A binder for this site on the ribonuclease VapC from Hyphomicrobiales must cover exposed hydrophobic side chains while accommodating the charged and polar groups among them.

Target: MSRFVVDASIVLKWFFDEGDRAEARALLASGASLLAPTLVQAEVANALWKKKRAGAMTVEDAIHICAQLPPFFQRLFPVEPLLPVAIELSFRLDHAIYDCIYLSLARETDCPFLTADRRLARKAAGERDLPPILSLDHWRP

Starting 68-residue minibinder: SEEEEEDEEAIEELEEIFEKNRSKSASEIFDLLLDYLFSFSKETGRPLTKKLIKAFIRVFKEALKAEQ

Co-folded model of the target and the binder:
């Protein structure tokens, strides 16, 4: 049984056509167990706010979408315990803390981190103390 | 319980949506199933359960198989 840490870039593709939607939905159908920090909820909410600015989202719908996120995950993890490792990674990689919280969770759970952010996947590739960081075109066994 | 009965009825509706829409793409069926669940959550006034999301994913998986 496969387990993946996923970020908001994957989650958004379930609900919106933002490229590679079919692949993100295939991940759901695979039966994989999905993990994320609770940060993912804030990041999804922020993406919905951007869609509201573009005229594509009501506040009522945004609240509803965010309320439905938890049951898609095997577990959502609080951010605070992830911070020491996330800060270490952020300073080592010279990279913003938000992505490093996902890397911290991937390391703590020994689960591959799946992200649609190809720059992040490439930037962190080959880090010896991290599980694989995968893109949507490489998650399949 | 009343919530369990409602969820079981919702699961039957997810299956019926798939059966009535077999000619559509799996992507279209995903959207129909998700639209139903969001309406169900609004009407019952409660968030979706893991049971419902698992049923949704199972029906979507069946739609993917049928599309192939």
């Amino acid at each position: 049984m496969s387990r993946f840490v996923v970020d908001a870039s994957i989650v958004l593709k379930w609900f919106f056509d933002e490229g590679d939607r079919a692949e993100a939905r295939a991940l759901l159908a695979s039966g994989a167990s999905l993990l994320a920090p609770t940060l993912v909820q804030a990041e999804v909410a922020n993406a919905l706010w951007k869609k509201k600015r573009a005229g594509a989202m009501t506040v009522e719908d945004a609240i509803h979408i965010c309320a439905q996120l938890p049951p898609f995950f095997q577990r959502l993890f609080p951010v605070e315990p992830l911070l020491p490792v996330a800060i270490e990674l952020s300073f080592r990689l010279d990279h913003a803390i938000y992505d490093c919280i996902y890397l911290s969770l991937a390391r703590e759970t020994d689960c591959p981190f799946l992200t649609a952010d190809r720059r992040l996947a490439r930037k962190a590739a080959g880090e010896r103390d991290l599980p694989p960081i995968l893109s949507l075109d490489h998650w399949r066994p | 319980s009343e919530e369990e009965e409602e969820d079981e009825e919702a699961i039957e509706e997810l299956e019926e949506i798939f059966e009535k829409n077999r000619s559509k793409s799996a992507s279209e069926i995903f959207d129909l199933l998700l639209d139903y669940l969001f309406s169900f959550s609004k009407e019952t006034g409660r968030p979706l359960t893991k049971k419902l999301i698992k049923a949704f994913i199972r029906v979507f998986k069946e739609a993917l198989k049928a599309e192939q």

All structures and effects on binding here come from computation, not experiment. Each design makes swaps in the incumbent, the best binder so far, and these carry forward only if it takes over.

## Design 1

Binder Ser27 hydrogen-bonds to target Arg25, Leu34 touches target Phe15, and Phe38 covers target Phe15, Ile65 and Gln68. Is S27Y/L34I/F38M expected to increase affinity?

Result: No; a large decrease is expected. Met38 trades target Phe15 and Ile65 for His64, possibly uncovering hydrophobic surface.

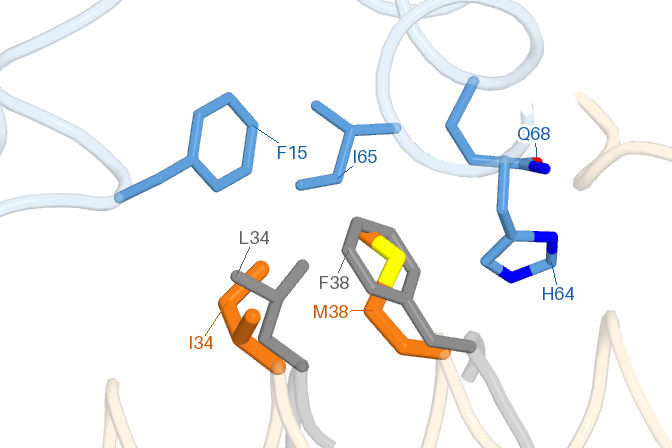
F38M and L34I near target Phe15 and Gln68, with old side chains gray, new ones orange and target residues blue. Each close-up shows one of several predicted models, with close polar atoms joined by dashes; a bond that most other predictions lack is treated as absent in the text.

## Design 2

Binder Asp31 pairs with target Arg25; Phe60 rests on target Arg25 and Ala29. True or false: D31S/F60T weakens binding.

Result: True, predicted binding becomes much weaker. The salt bridge becomes a hydrogen bond and Thr60 only grazes target Ala29, probably loosening the hold on the arginine.

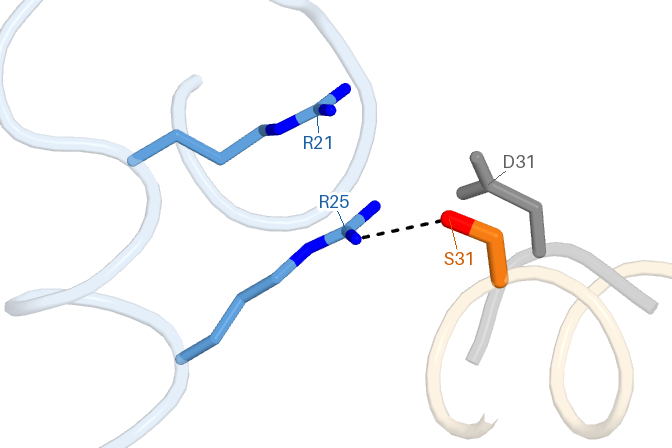
D31S near target Arg21 and Arg25.

## Design 3

Binder Asp31 and Lys42 pair with target Arg25 and Asp61 respectively; Ile53 touches target Pro71 and Phe72. Does D31E/K42H/I53L improve binding?

Result: No, modelled binding is far worse. Leu53 keeps both contacts and Glu31 adds target Arg21, but losing the salt bridge at 42 may outweigh that.

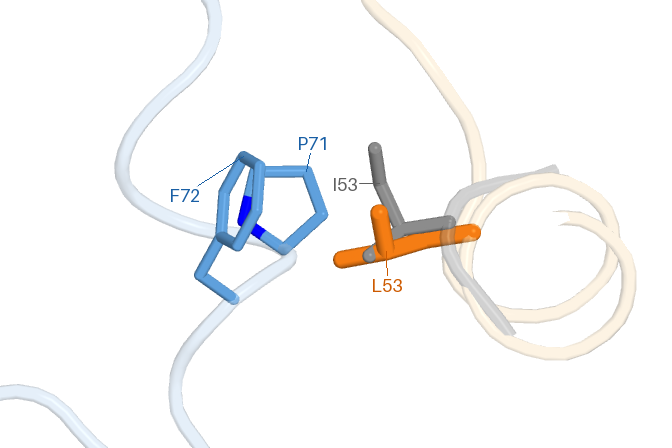
I53L beside target Pro71 and Phe72.

## Design 4

Binder Ser41 and Leu48 contact target Gln68; Lys50 hydrogen-bonds to the target backbone at Phe73 and Gln74. Should S41Y/L48V/K50M raise affinity?

Result: No; a decrease is expected. Val48 keeps its contacts, but Tyr41 and Met50 offer only packing, suggesting the lost hydrogen bonds matter.

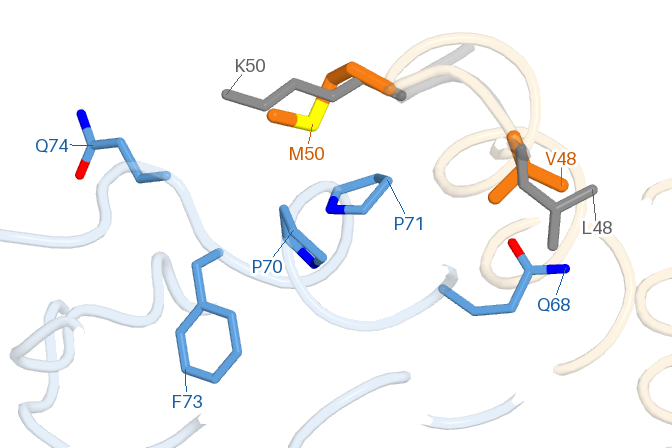
K50M and L48V near target Gln68, Pro71 and Phe73.

## Design 5

Binder Phe30 covers target Arg25 and Leu28, Leu48 meets target Gln68, and Phe60 touches target Arg25 and Ala29. True or false: F30L/L48F/F60Y weakens binding.

Result: True, it is predicted to weaken greatly. Phe48 gains target Phe72 and Tyr60 keeps its partners, but the smaller Leu30 loses target Leu28, a plausible cost.

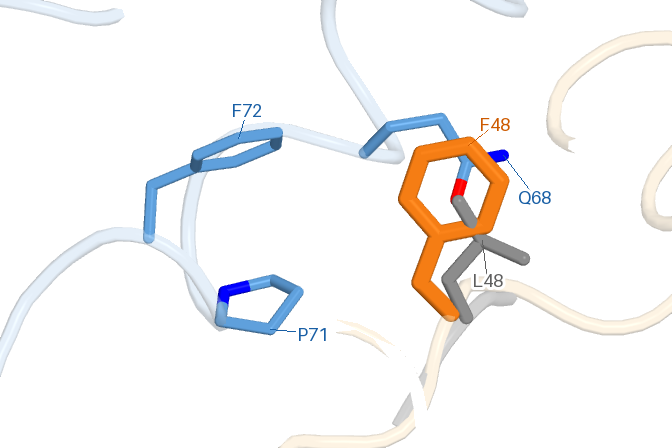
L48F beside target Gln68 and Phe72.

## Design 6

Binder Phe38 covers target Phe15 and Ile65, Leu48 touches target Gln68, and Phe60 meets target Arg25 and Ala29. Does F38V/L48R/F60Y improve binding?

Result: No, computed binding worsens. Val38 seems too short to pack well, and Arg48 loses the loop's backbone hydrogen bond to target Gln68.

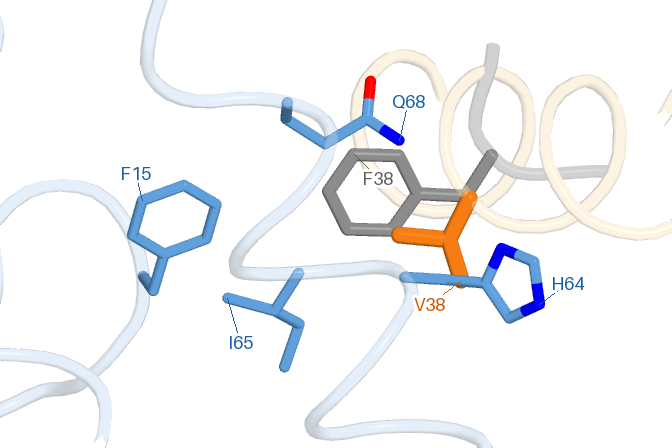
F38V near target Phe15, Ile65 and Gln68.

## Design 7

Binder Leu34, Ile53 and Ile57 touch target Phe15, Pro71/Phe72 and Leu28 respectively. Is L34M/I53P/I57L expected to increase affinity?

Result: No; a steep drop is expected. Those contacts persist, but binder Leu48 loses its hydrogen bond to target Gln68. Proline, lacking an amide hydrogen, may distort the binder's third helix.

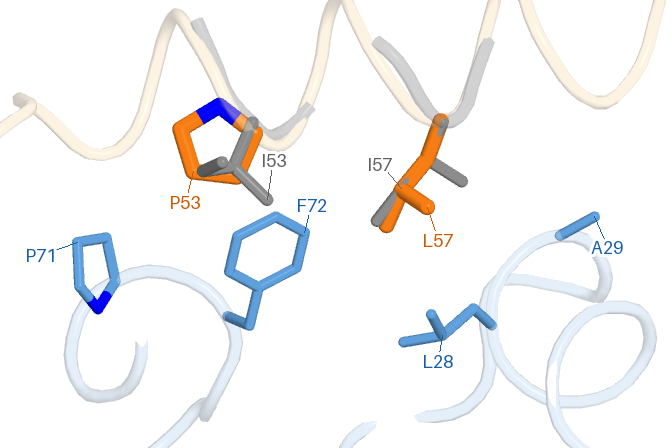
I53P and I57L near target Leu28, Pro71 and Phe72.

## Design 8

Binder Phe30 covers target Arg25 and Leu28; Pro47 skims target Ala67 and Gln68, and Leu64 grazes target Ala29. True or false: F30H/P47E/L64F weakens binding.

Result: True, predicted binding is far weaker. The binder cannot be placed reliably, so contacts offer no explanation.

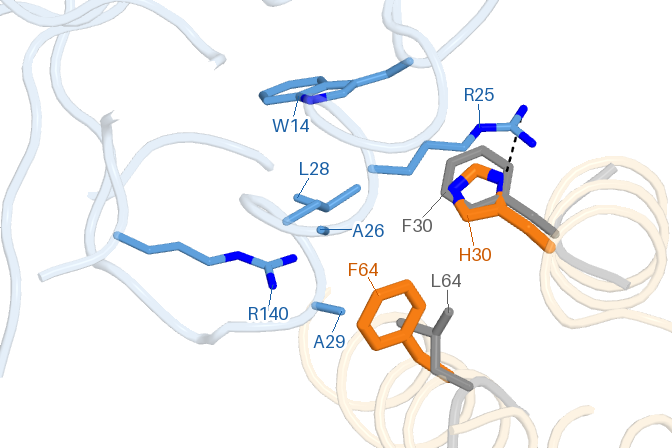
F30H and L64F with target Arg25, Leu28 and Ala29.

## Design 9

Binder Ser41, Ile53 and Ile57 contact target Gln68, Pro71/Phe72 and Leu28 respectively. Does S41Y/I53V/I57W improve binding?

Result: No, modelled binding is much worse. Trp57 adds target Phe72, but hydrogen bonds from binder positions 41 and 50 to target Gln68 and Phe73 disappear, perhaps displaced by the added bulk.

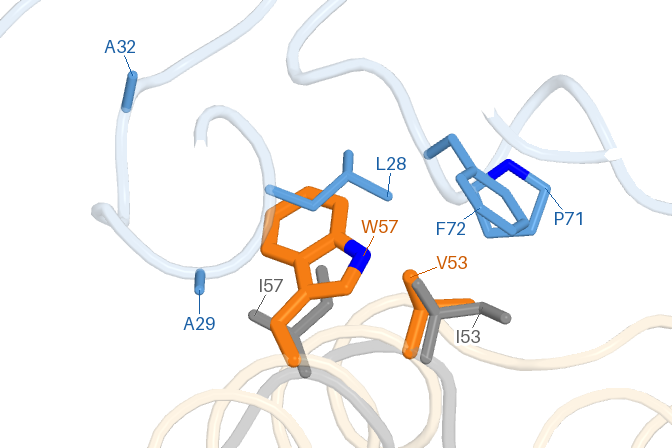
I57W and I53V near target Leu28, Pro71 and Phe72.

## Design 10

Binder Phe30 and Phe60 touch target Arg25, while Phe38 covers target Phe15, Ile65 and Gln68. Should F30M/F38Y/F60M raise affinity?

Result: No; a large decrease is expected. Both methionines retain the arginine contact. Tyr38 shifts to hydrogen-bond with target Asp61, possibly competing with binder Lys42, whose salt bridge vanishes.

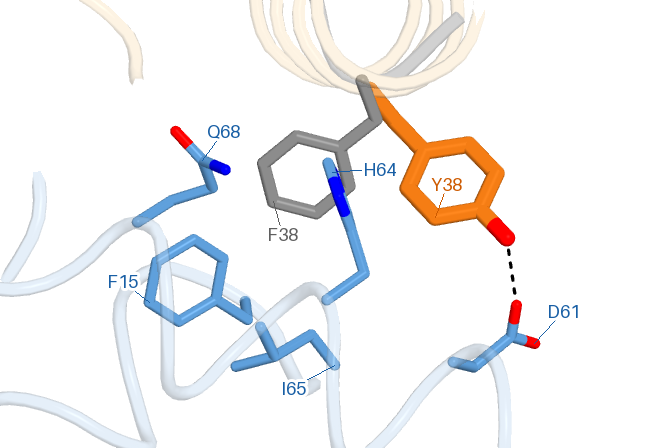
F38Y near target Phe15, Asp61 and His64.

## Design 11

Binder Lys42 pairs with target Asp61, Phe56 touches target Phe72, and Lys61 grazes target Ala29. True or false: K42V/F56L/K61M weakens binding.

Result: True, computed binding weakens sharply. Leu56 and Met61 keep similar contacts, but uncharged Val42 cannot form the salt bridge, a likely contributor.

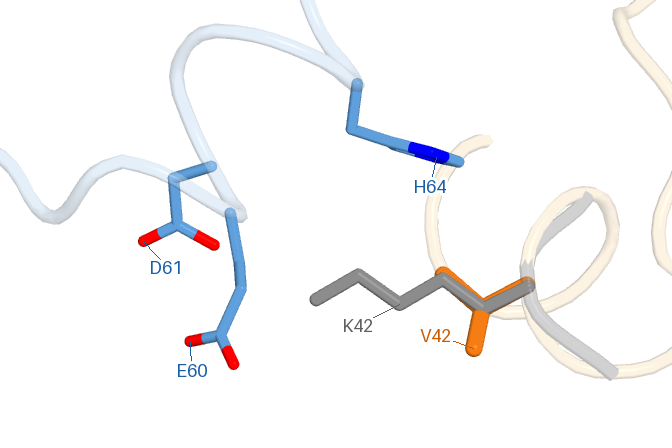
K42V beside target Asp61 and His64.

## Design 12

Binder Phe30 covers target Arg25 and Leu28; Lys50 bonds to the target backbone at Phe73 and Gln74. Does F30W/K50L improve binding?

Result: No, predicted binding is far worse. Trp30 adds target Trp14, but Leu50 forfeits the backbone bonds and binder Phe56 leaves target Phe72, losses that may dominate.

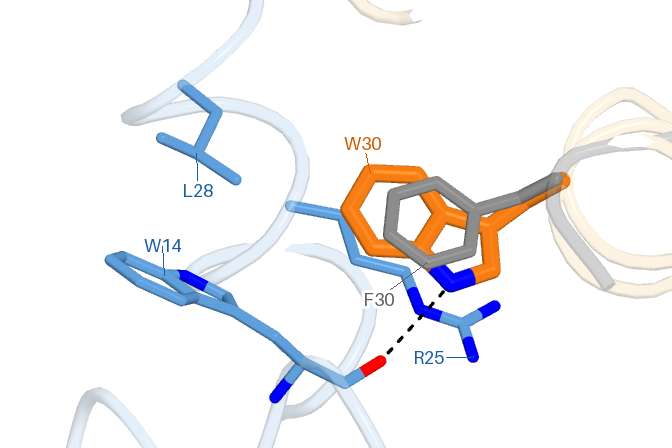
F30W near target Trp14, Arg25 and Leu28.

## Design 13

Binder Leu48 lies against target Gln68, and Lys61 skims target Ala29. Is L48N/K61V expected to increase affinity?

Result: No; little change is expected, and the incumbent stays. Asn48 keeps the backbone bond to target Gln68 and adds a side-chain bond, while Val61 settles against target Ala29, perhaps offsetting the lost leucine packing.

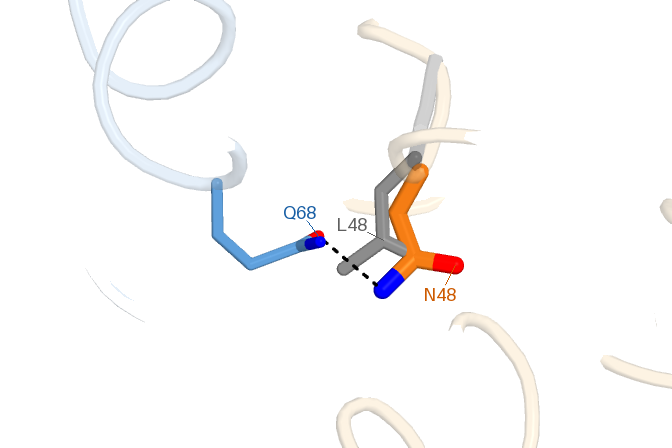
L48N beside target Gln68.

## Design 14

Binder Lys50 bonds to the target backbone at Phe73 and Gln74; Ile57 touches target Leu28. True or false: K50Q/I57Y weakens binding.

Result: True, modelled binding becomes much weaker. Tyr57 gains target Phe72, possibly crowding binder Phe56, which loses it. Gln50 misses target Gln74, and binder Lys42 loses its salt bridge.

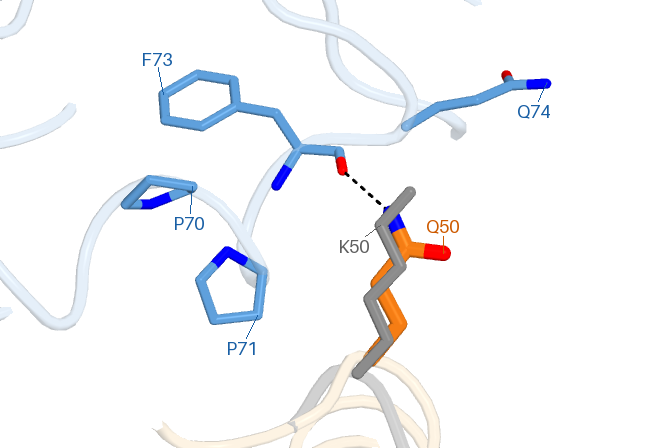
K50Q near target Pro71, Phe73 and Gln74.

## Design 15

Binder Phe38 covers target Phe15, Ile65 and Gln68, Leu48 meets target Gln68, and Ile53 touches target Pro71 and Phe72. Does F38L/L48F/I53V improve binding?

Result: Yes, predicted binding improves, making this the incumbent. Leu38 moves onto target His64, Phe48 adds target Phe72, Val53 keeps its partners, and binder Asp31 gains target Arg21. The extra aromatic packing may help, though L48F and I53V also appear in losing designs and no swap is isolated.

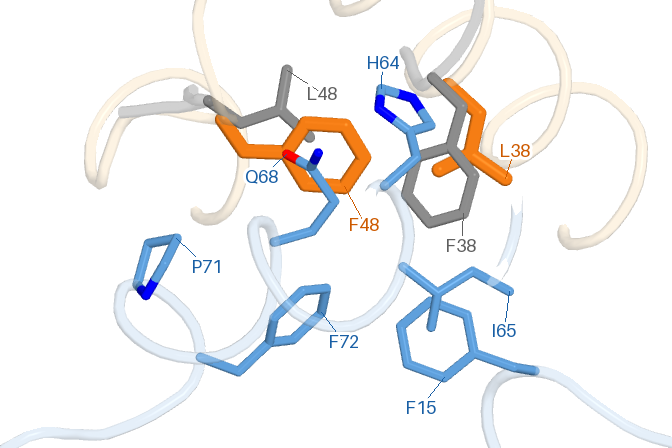
F38L and L48F near target His64, Gln68 and Phe72.

## Design 16

Binder Ser27 now grazes target Arg25, Phe30 covers target Trp14, Arg25 and Leu28, and Ile57 touches target Leu28. Should S27T/F30L/I57L raise affinity?

Result: No; a large decrease is expected. No dependable bound arrangement emerges, leaving the cause uncertain.

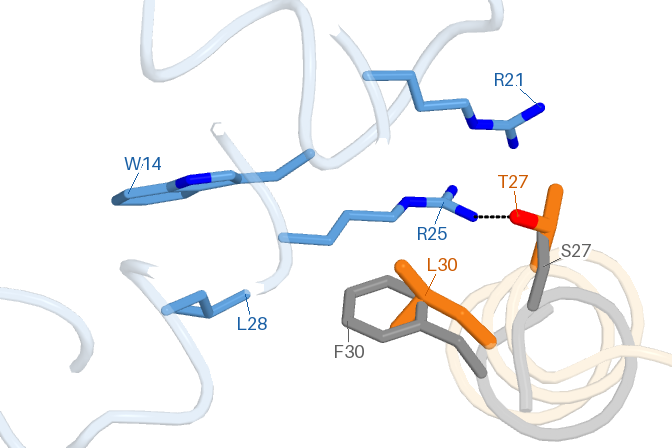
F30L and S27T with target Trp14, Arg25 and Leu28.

## Design 17

Binder Phe48 and Phe56 share target Phe72; Phe60 covers target Arg25 and Ala29. True or false: F48Q/F56R/F60I weakens binding.

Result: True, computed binding is far weaker. Arg56 keeps its partner, but Gln48 shifts to target Pro71, Ile60 loses target Arg25, and binder Lys50 disengages. Removing these rings probably loosens the fit.

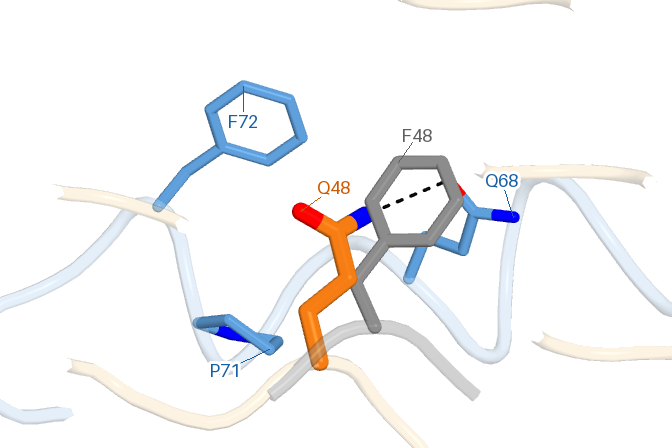
F48Q near target Gln68, Pro71 and Phe72.

## Design 18

Binder Ile57 touches target Leu28, while binder Val59 has no consistent target partner. Does I57R/V59T improve binding?

Result: Yes, modelled binding improves, and this becomes the incumbent. Arg57 retains the packing and hydrogen-bonds to the target backbone at Leu28 and Ala32; Thr59 remains unengaged. Arginine's long stem and hydrogen-donating tip plausibly suit carbonyls near this helix end, though neither swap is tested alone.

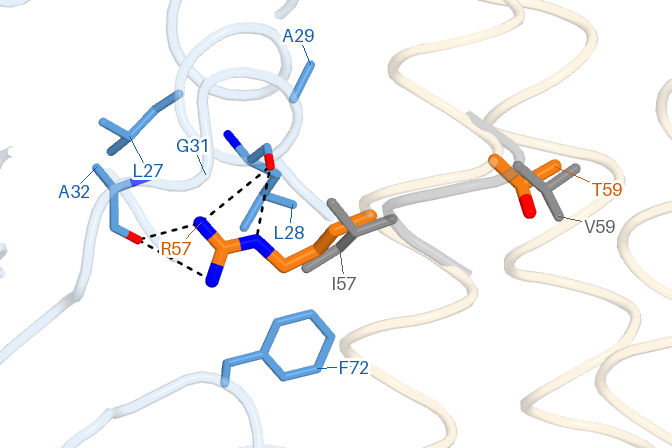
I57R and V59T with target Leu28 and Ala32.

## What the target wants

Design 18 is best overall, carrying F38L, L48F, I53V, I57R and V59T: SEEEEEDEEAIEELEEIFEKNRSKSASEIFDLLLDYLLSFSKETGRPFTKKLVKAFRRTFKEALKAEQ

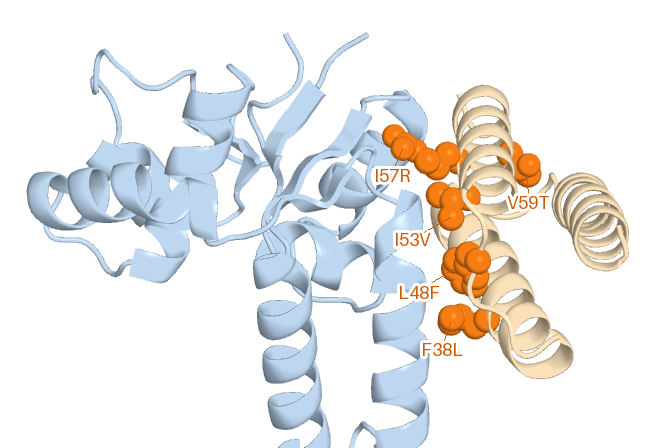
The final complex, target pale blue and binder pale orange, with side chains changed from the start as orange spheres.

The predictions favor phenylalanines at binder positions 30 and 60 around target Arg25, and hydrophobic Phe48, Val53 and Phe56 around target Phe72. Binder leucines at 34 and 38 cover target Phe15 and His64.

They also favor polar partners around that packing: an acid at 31 for target Arg21 and Arg25, serine at 41 for target Gln68, lysine at 42 for target Asp61, and long hydrogen-bond donors, Lys50 and Arg57, for the target backbone.

Because swaps always come in groups, the cautions are tentative: avoid replacing binder Phe30, Phe60, Lys42 or Lys50, placing bulky aromatics at 41 or 57, or putting proline at 53.